# Substitutions in a minibinder against a DUF1579 protein

The surface this binder covers is a patch of strands and loops rich in methionine, with isoleucines, prolines, a tryptophan and a few charged side chains alongside. It belongs to a DUF1579 domain-containing protein from Gammaproteobacteria.

Target sequence: MKKILALSASLLFSSAYAVETKVETNNMMQPPKPLQNKIYDAMVGTWQGENDMMGIKMHETIKIHWALNHQYLIMELKASSNQPEISYEGMGVFGVTSTGQGKAWWFDSWGADSAAVGTGTFGDNKFVLADGNERFKETRTFEMKGKQMVMHAKGTMTMPDGKTMDFDETVTYKKVS

Starting minibinder, 77 residues: MKIYKSKLYDEDRGPLVLYVVPADGEDDSDETMEKVMEIAKKIVKENPNLPKGMIIPIEYDGKQYALVVRDVEDDEE

In silico complex, binder last:
Amino acid sequence: MKKILALSASLLFSSAYAVETKVETNNMMQPPKPLQNKIYDAMVGTWQGENDMMGIKMHETIKIHWALNHQYLIMELKASSNQPEISYEGMGVFGVTSTGQGKAWWFDSWGADSAAVGTGTFGDNKFVLADGNERFKETRTFEMKGKQMVMHAKGTMTMPDGKTMDFDETVTYKKVS
Amino acid sequence: MKIYKSKLYDEDRGPLVLYVVPADGEDDSDETMEKVMEIAKKIVKENPNLPKGMIIPIEYDGKQYALVVRDVEDDEE
């Protein structure tokens, strides 16, 4: 997309620049190469696990795949409980910036006010994400161990009465395909 | 563990069922759970936008509980 504000009439008045740049400045933008990231690659697949959320046992399925010219991982999480009946869906988008920093966004079935964003770093077989929104802040670690993905989340959330509450949870997912 | 249930009629949302679960999985006395349920009902009344099916933390006497609000038609036994 050619932008430069269309270099309207104002740029025409600096004619020396418009006359002839044989080099074309080589400012043509090119799409970045598909990402090569071992941790994100290891996360690809379908995973299942159980999560104890404050005494309520949730059954979770996570599907992860590459998308958008291998620029992002898309994570789709479905979690449910029968007693009490709970149904939750979430979608994560994970990328890597030009400086090698991980960046992730989270959207879910609680609507747009629940969305979160964060940045993270890659280590030995793990990705450590610091994310949140106005209602919570957390550090979430994805550790890849062969056919297991161990997800650890630790942080704080703000309660409706304005007080904060700590949380620290770990879920081990097994790869099912 | 014991899941404590109670019905609550809300003029705007109609009949609701409230579930309260001790977060540590250890049962409490019926008196304690009734007190926590009173707190839960207050939270639901004061927060008409509270989504159904969300796990909402409650703290009482140094211990944590999970509150979940559901429609009666889905959970009526």
């Amino acid at each position: 997309m050619k932008k430069i504000l269309a270099l309207s009439a104002s740029l025409l008045f600096s004619s020396a620049y418009a006359v002839e740049t044989k080099v074309e400045t080589n400012n043509m933008m090119q799409p970045p190469k598909p990402l090569q990231n071992k941790i994100y690659d290891a996360m690809v697949g379908t995973w299942q696990g159980e999560n104890d959320m404050m005494g309520i046992k949730m059954h979770e399925t996570i599907k992860i795949h590459w998308a958008l010219n291998h620029q992002y991982l898309i994570m789709e999480l479905k979690a449910s409980s029968n007693q009490p009946e709970i149904s939750y869906e979430g979608m994560g988008v994970f990328g890597v910036t030009s400086t090698g920093q991980g960046k992730a966004w989270w959207f879910d079935s609680w609507g747009a006010d629940s969305a979160a964003v964060g940045t993270g770093t890659f280590g030995d077989n793990k990705f450590v994400l610091a994310d949140g929104n106005e209602r919570f802040k957390e550090t979430r670690t994805f550790e890849m161990k062969g056919k297991q993905m161990v997800m650890h989340a630790k942080g704080t959330m703000t309660m409706p009465d304005g007080k904060t509450m700590d949380f620290d949870e770990t879920v081990t997912y097994k790869k099912v395909s | 563990m014991k899941i404590y249930k109670s019905k609550l009629y809300d003029e705007d949302r109609g009949p609701l069922v409230l579930y309260v679960v001790p977060a540590d999985g250890e049962d409490d006395s019926d008196e304690t759970m009734e007190k926590v349920m009173e707190i839960a009902k207050k939270i639901v009344k004061e927060n008409p936008n509270l989504p159904k099916g969300m796990i909402i933390p409650i703290e009482y006497d140094g211990k944590q509980y999970a509150l979940v609000v559901r429609d009666v038609e889905d959970d009526e036994e």

All structures and effects on binding here are computed, and none is measured. Each variant is made from the best design so far, called the parent, and compared with it.

1. Does G53N help, hurt or make no difference? It is predicted to hurt. The binder's Gly53 sits in a loop and only grazes target Ile86 and Trp110. With asparagine there, the binder cannot be placed reliably, so we have no new contacts to explain the loss. The starting design remains the parent.

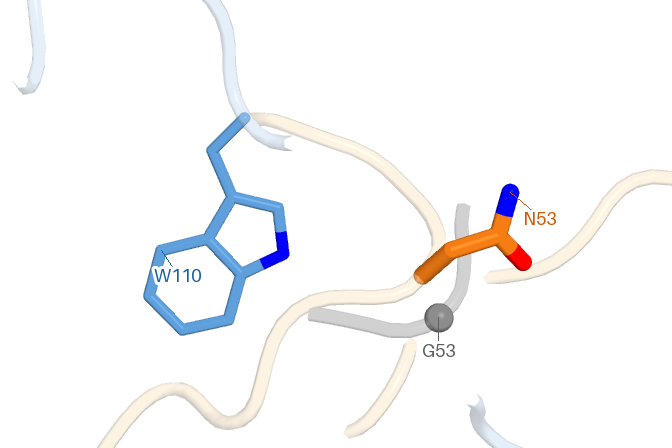
G53N is shown near target Trp110, with the old residue in gray, the new in orange and the target in blue. In every panel, a dashed line is a polar contact in that particular model; the text follows the consensus of the predictions, so the two can differ.

2. Suppose a colleague expects E59N to bind more poorly than the parent: do you agree? The prediction does. Binder Glu59, on the third strand, makes only glancing contact with target Met165. Asparagine is shorter and uncharged, but the variant's position on the target is uncertain, and that faint contact explains little.

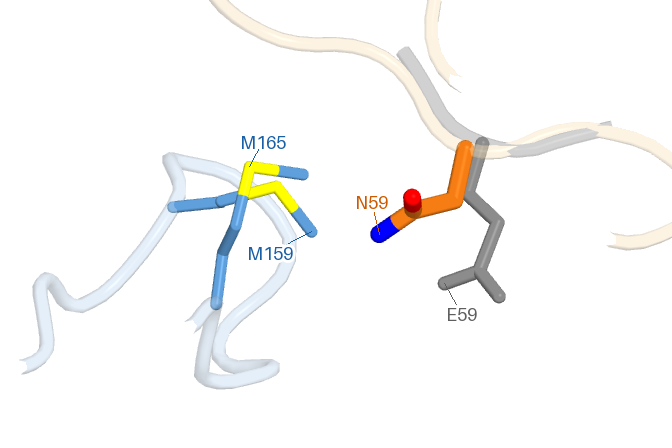
E59N is shown with target Met159 and Met165.

3. Would P57K/V68S tighten or loosen the grip on the target? It loosens the modelled grip greatly. In the parent, Pro57 on the third strand nestles among target Met54, Met157, Met159 and Met165, while Val68 on the fourth rests against target Pro84 and Ile86. No dependable complex emerges for the variant. A charge and a small hydroxyl group probably suit these greasy surfaces poorly, though we cannot apportion the blame.

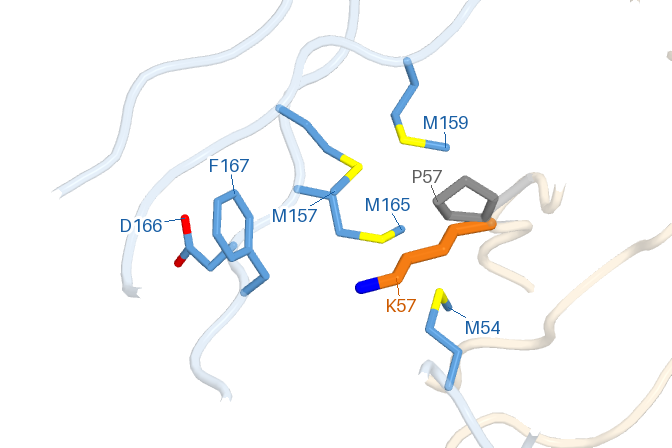
P57K is overlaid on the parent's pose, among target Met54, Met157, Met159 and Met165.

4. Does P22V improve binding, or is it a liability? It is predicted to be a serious liability. Binder Pro22, on the second strand, just brushes target Met54 and Gly55, and the valine variant finds no clear placement. Proline restricts the backbone, so its value may lie in shaping this stretch of the binder.

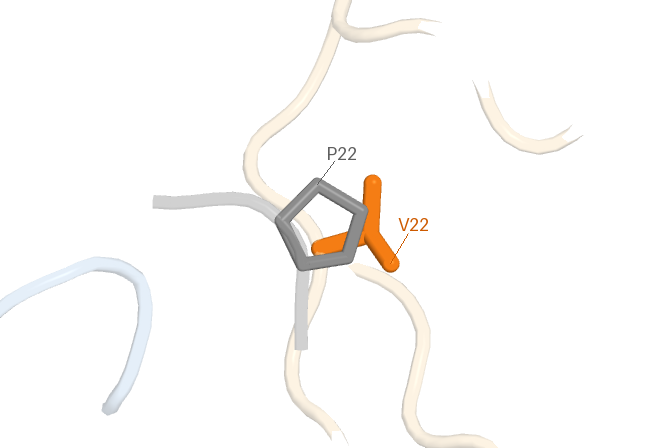
P22V is overlaid on the parent's pose, with no target residue close enough to draw.

5. How would you describe the impact of N47T/D75E on binding? Most likely strongly negative, by the computation. Both positions lie in binder loops: Asn47 hardly reaches target Pro160, and Asp75 has no lasting contact with the target. The variant's binding arrangement is unresolved, and the contacts do not explain so large a loss.

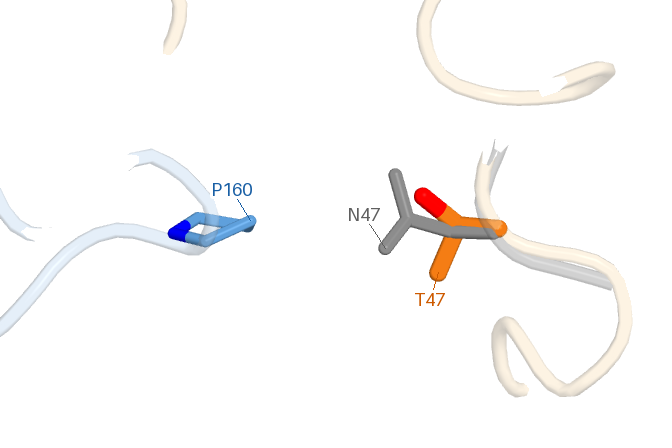
N47T is overlaid on the parent's pose, near target Pro160.

6. Does Y65W sacrifice binding strength? Yes, predicted strength falls. Binder Tyr65, on the fourth strand, only skims target Met54, and the variant has no trustworthy placement. The larger ring might disturb the binder's own packing, but that is conjecture. Our parent is still the starting design.

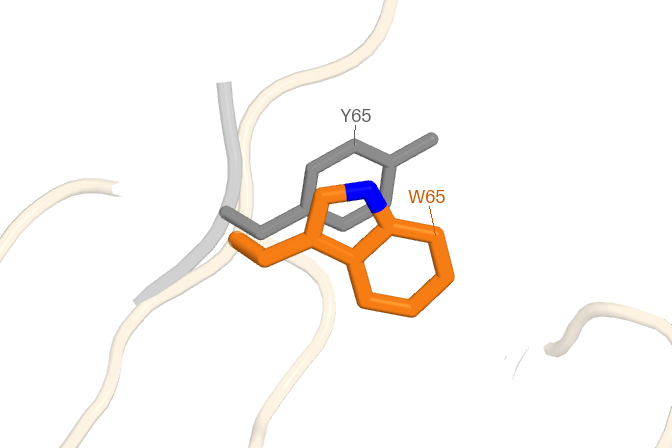
Y65W is shown with no target residue close enough to draw.

7. Is Q64I helpful, harmful or neutral? It is predicted to help, and this variant becomes the parent. On the binder's fourth strand, Gln64 lies against target Met165, whereas Ile64 meets both Met165 and Met159. A branched hydrocarbon plausibly suits these flexible, nonpolar side chains better than an amide does. Binder Glu59 also gains contact with target Met159 and a salt bridge to target Lys163, although it comes near the like charge of target Asp161.

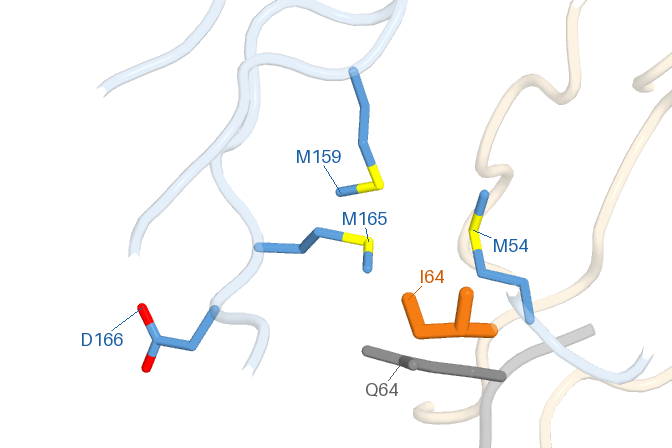
Q64I is shown with target Met54, Met159, Met165 and Asp166.

8. Is it true that P51S/A66M binds more poorly than the new parent? Yes, far more poorly in the prediction. The binder's loop residue Pro51 leans on target Trp110, and its fourth-strand Ala66 on target Met54. The variant cannot be positioned with confidence. Serine may give up a nonpolar contact, or methionine may crowd a space that fits alanine.

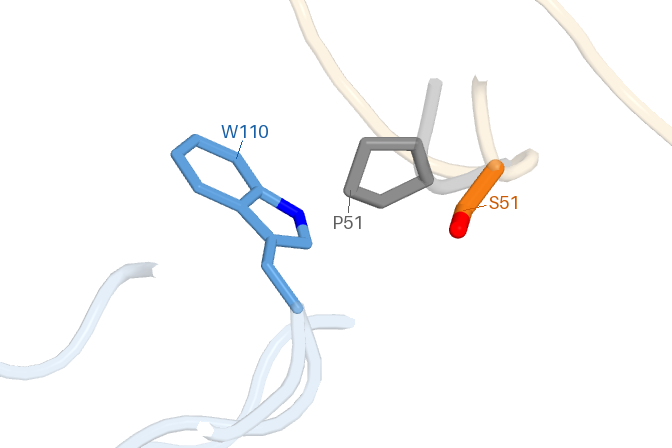
P51S is overlaid on the parent's pose, beside target Trp110.

9. Would E59N, now made alongside binder Ile64, tighten or loosen the grip? It is expected to loosen it sharply. In this parent, Glu59 lies along target Met159 and pairs with target Lys163. Again no reliable complex appears, but neutral asparagine cannot form a salt bridge. The same substitution probably costs more than before because the glutamate now has more to lose.

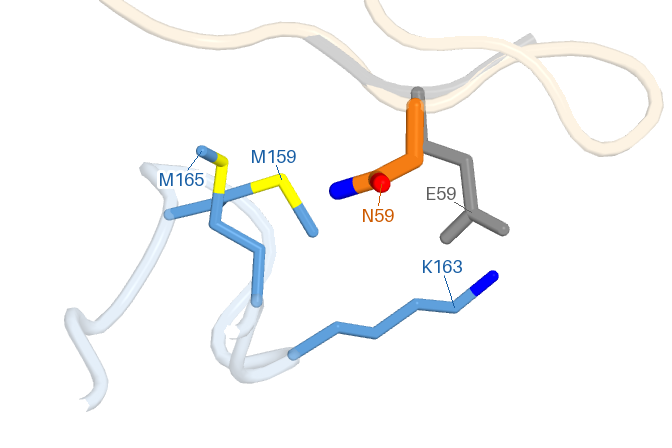
E59N is overlaid on the parent's pose, with target Met159, Lys163 and Met165.

10. Is V21A/I55G an improvement or a liability? It is a major liability for computed binding. Binder Val21, on the second strand, rests on target Gly55, and the binder's loop residue Ile55 fits among target Met53, Met54, Ile56 and Ile86. The variant has no well-defined seat. Stripping away the isoleucine side chain seems the likelier cause, but the two substitutions are not tested apart.

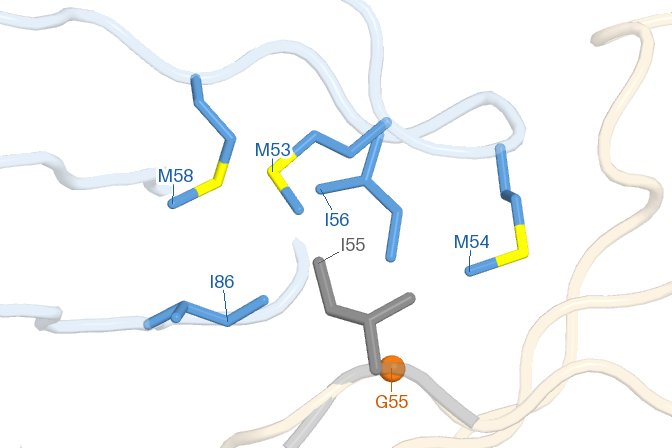
I55G is overlaid on the parent's pose, among target Met53, Met54, Ile56, Met58 and Ile86.

11. What impact would you expect from V21W/G53N? The predicted impact is positive, and both substitutions pass into the parent. Where valine met target Gly55, binder Trp21 spreads over target Ile56 and Pro84 and hydrogen-bonds to the backbone of target Met54. Binder Asn53 replaces glycine's faint contacts with a hydrogen bond to the backbone of target Glu85 and a backbone-to-backbone bond with target Ser87. These gains apparently outweigh three losses: binder Ile3 leaves target Gln83, binder Ile55 leaves target Ile56, and binder Arg70 loses its hydrogen bond to target Glu85. Recall that G53N alone hurts the starting design. Either the tryptophan compensates for it, or asparagine becomes useful in this new setting.

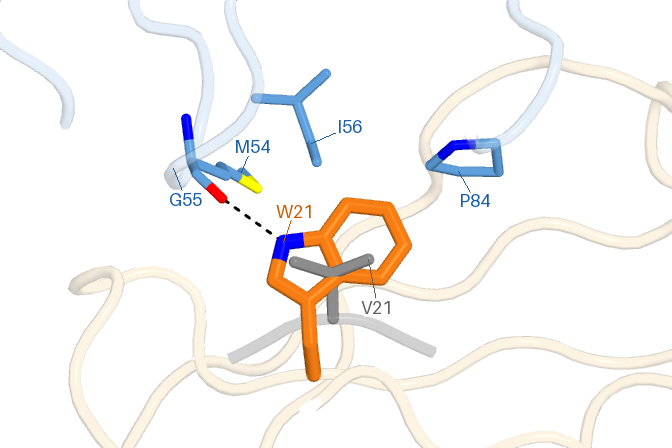
V21W is shown with target Met54, Gly55, Ile56 and Pro84.

12. Does P51K/I64F give up binding strength? Yes, a great deal, as modelled. Binder Phe64 still meets target Met159 and Met165, but binder Lys51 keeps only a trace of proline's contact with target Trp110. The binder shifts, and its Glu59 is no longer close to target Asp161. Both variants that replace Pro51 fare badly, which suggests that it matters, yet each carries a second substitution, and here the bulky phenyl ring could be responsible.

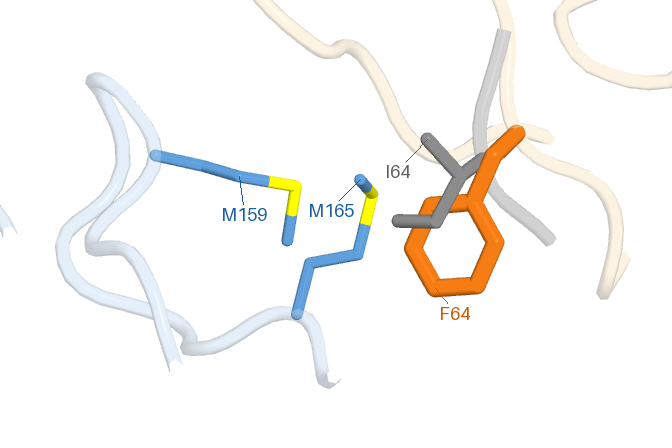
I64F is shown with target Met159 and Met165.

13. How do you rate A23L: does it help, hurt or change nothing? It hurts predicted binding severely. Ala23, in a binder loop, sits against target Met54, and with leucine no convincing complex is found. A methionine neighbour might seem to invite more hydrocarbon, but there may be room for little beyond a methyl group.

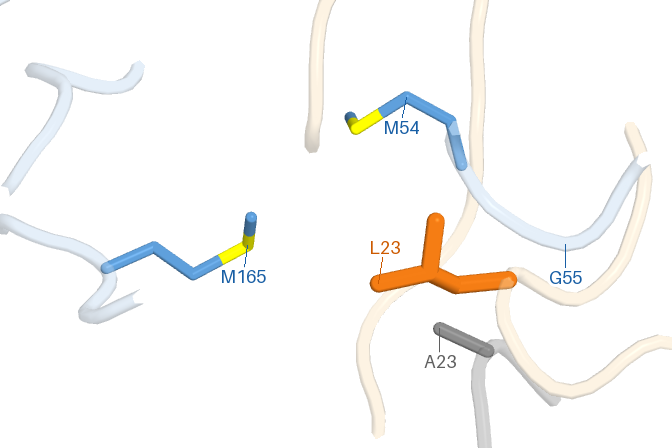
A23L is shown with target Met54, Gly55 and Met165.

14. If a colleague says that A23D binds more poorly than the parent, what is your opinion? The computation supports your colleague. Binder Asp23 keeps alanine's contact with target Met54, so the cost may come from holding a charge against a nonpolar side chain. The larger leucine fares worse still, which fits a preference for something small here.

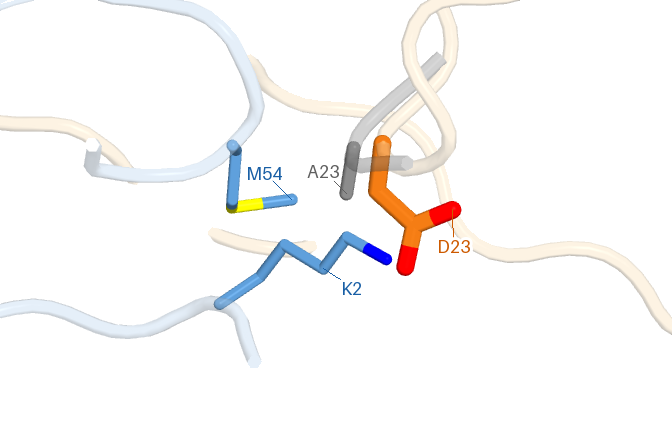
A23D is shown with target Lys2 and Met54.

15. Will the grip be tighter or looser with Y19E/L50D? Much looser, according to the prediction. Binder Tyr19, on the second strand, lies against target Pro84, while the binder's loop residue Leu50 scarcely meets target Pro160. Where the variant sits is unclear. Two largely nonpolar side chains become acids, and either could upset the interface or the binder's own fold.

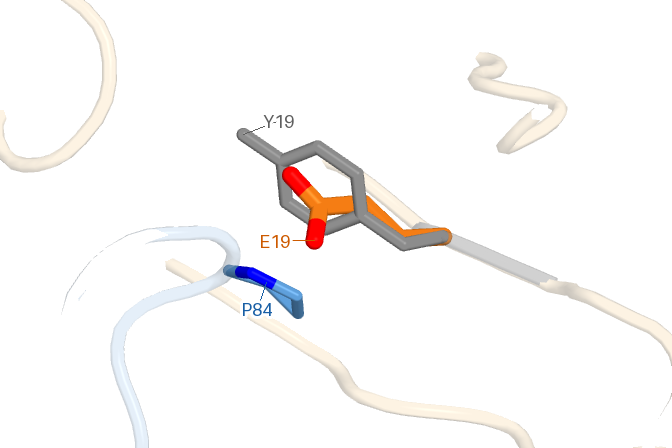
Y19E is overlaid on the parent's pose, beside target Pro84.

16. Does I39V/I56V benefit binding, or work against it? It benefits modelled binding, and the pair is carried forward. Position 39, in the binder's first helix, has no steady target contact before or after. On the binder's third strand, Ile56 touches target Pro160, while Val56 touches both Pro160 and Trp110. The shorter side chain may let the surfaces settle together, though an indirect contribution from I39V remains possible.

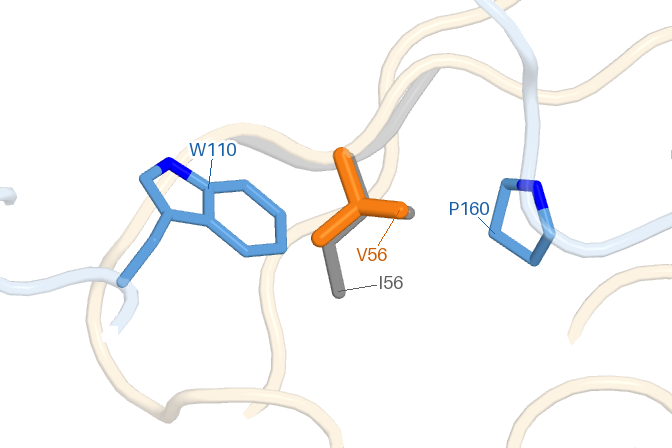
I56V is shown with target Trp110 and Pro160.

17. How would you judge the effect of Y19Q on binding? The computed effect is positive, and the substitution is kept. Binder Gln19 only brushes target Pro84, where tyrosine made firm contact. Binder Val68 also loses touch with that proline, and binder Met54 with target Tyr88. These lost contacts do not explain the gain. The aromatic ring does appear dispensable, so the trouble with Y19E/L50D more likely lies in the charge at position 19 or in L50D.

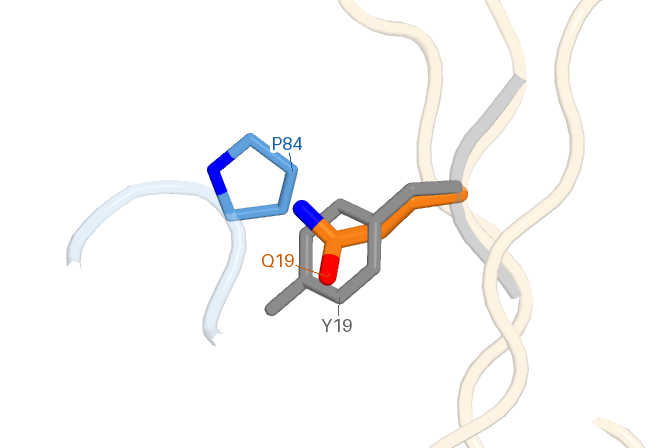
Y19Q is shown beside target Pro84.

This last variant is the best design overall. It carries Y19Q/V21W/I39V/G53N/I56V/Q64I, has a confidently modelled interface, and is predicted to bind far better than the starting design.

Final sequence: MKIYKSKLYDEDRGPLVLQVWPADGEDDSDETMEKVMEVAKKIVKENPNLPKNMIVPIEYDGKIYALVVRDVEDDEE

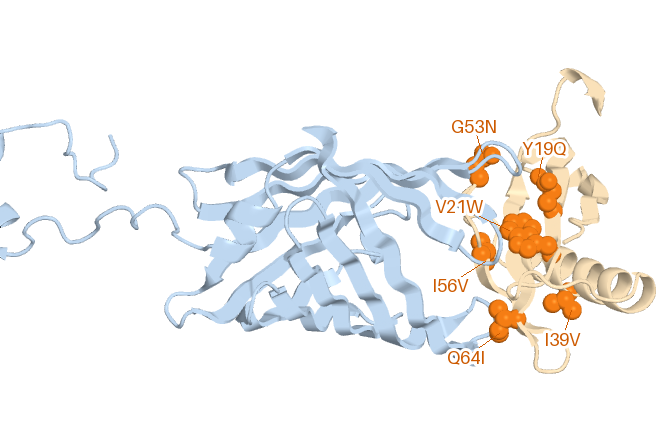
The whole final complex is shown with the target in pale blue, the binder in pale orange and the side chains that differ from the start as orange spheres.

So what does this target want from a binder? The predictions favor well-fitted nonpolar side chains over its methionines. Binder Pro57 and Ile64 cover target Met159 and Met165, binder Ile55 meets target Met53 and Ile86, and the binder's small Ala23 and Ala66 lie against target Met54. Binder Pro51 and Val56 rest on target Trp110, and binder Val68 on target Ile86. Of these, only positions 23 and 64 are tested singly.

Around that core, the predictions favor an acid at binder position 59 to pair with target Lys163, and glutamine over tyrosine at binder position 19. They also favor the binder's Trp21 and Asn53 taken together, a broad ring and a small amide residue that both hydrogen-bond to the target's backbone.

They disfavor bulk or charge at binder position 23, tryptophan at 65 and valine in place of Pro22, even though the last two positions hardly meet the target. They also count against variants that strip the binder's nonpolar contacts at positions 51, 55, 57 and 68 or make them polar.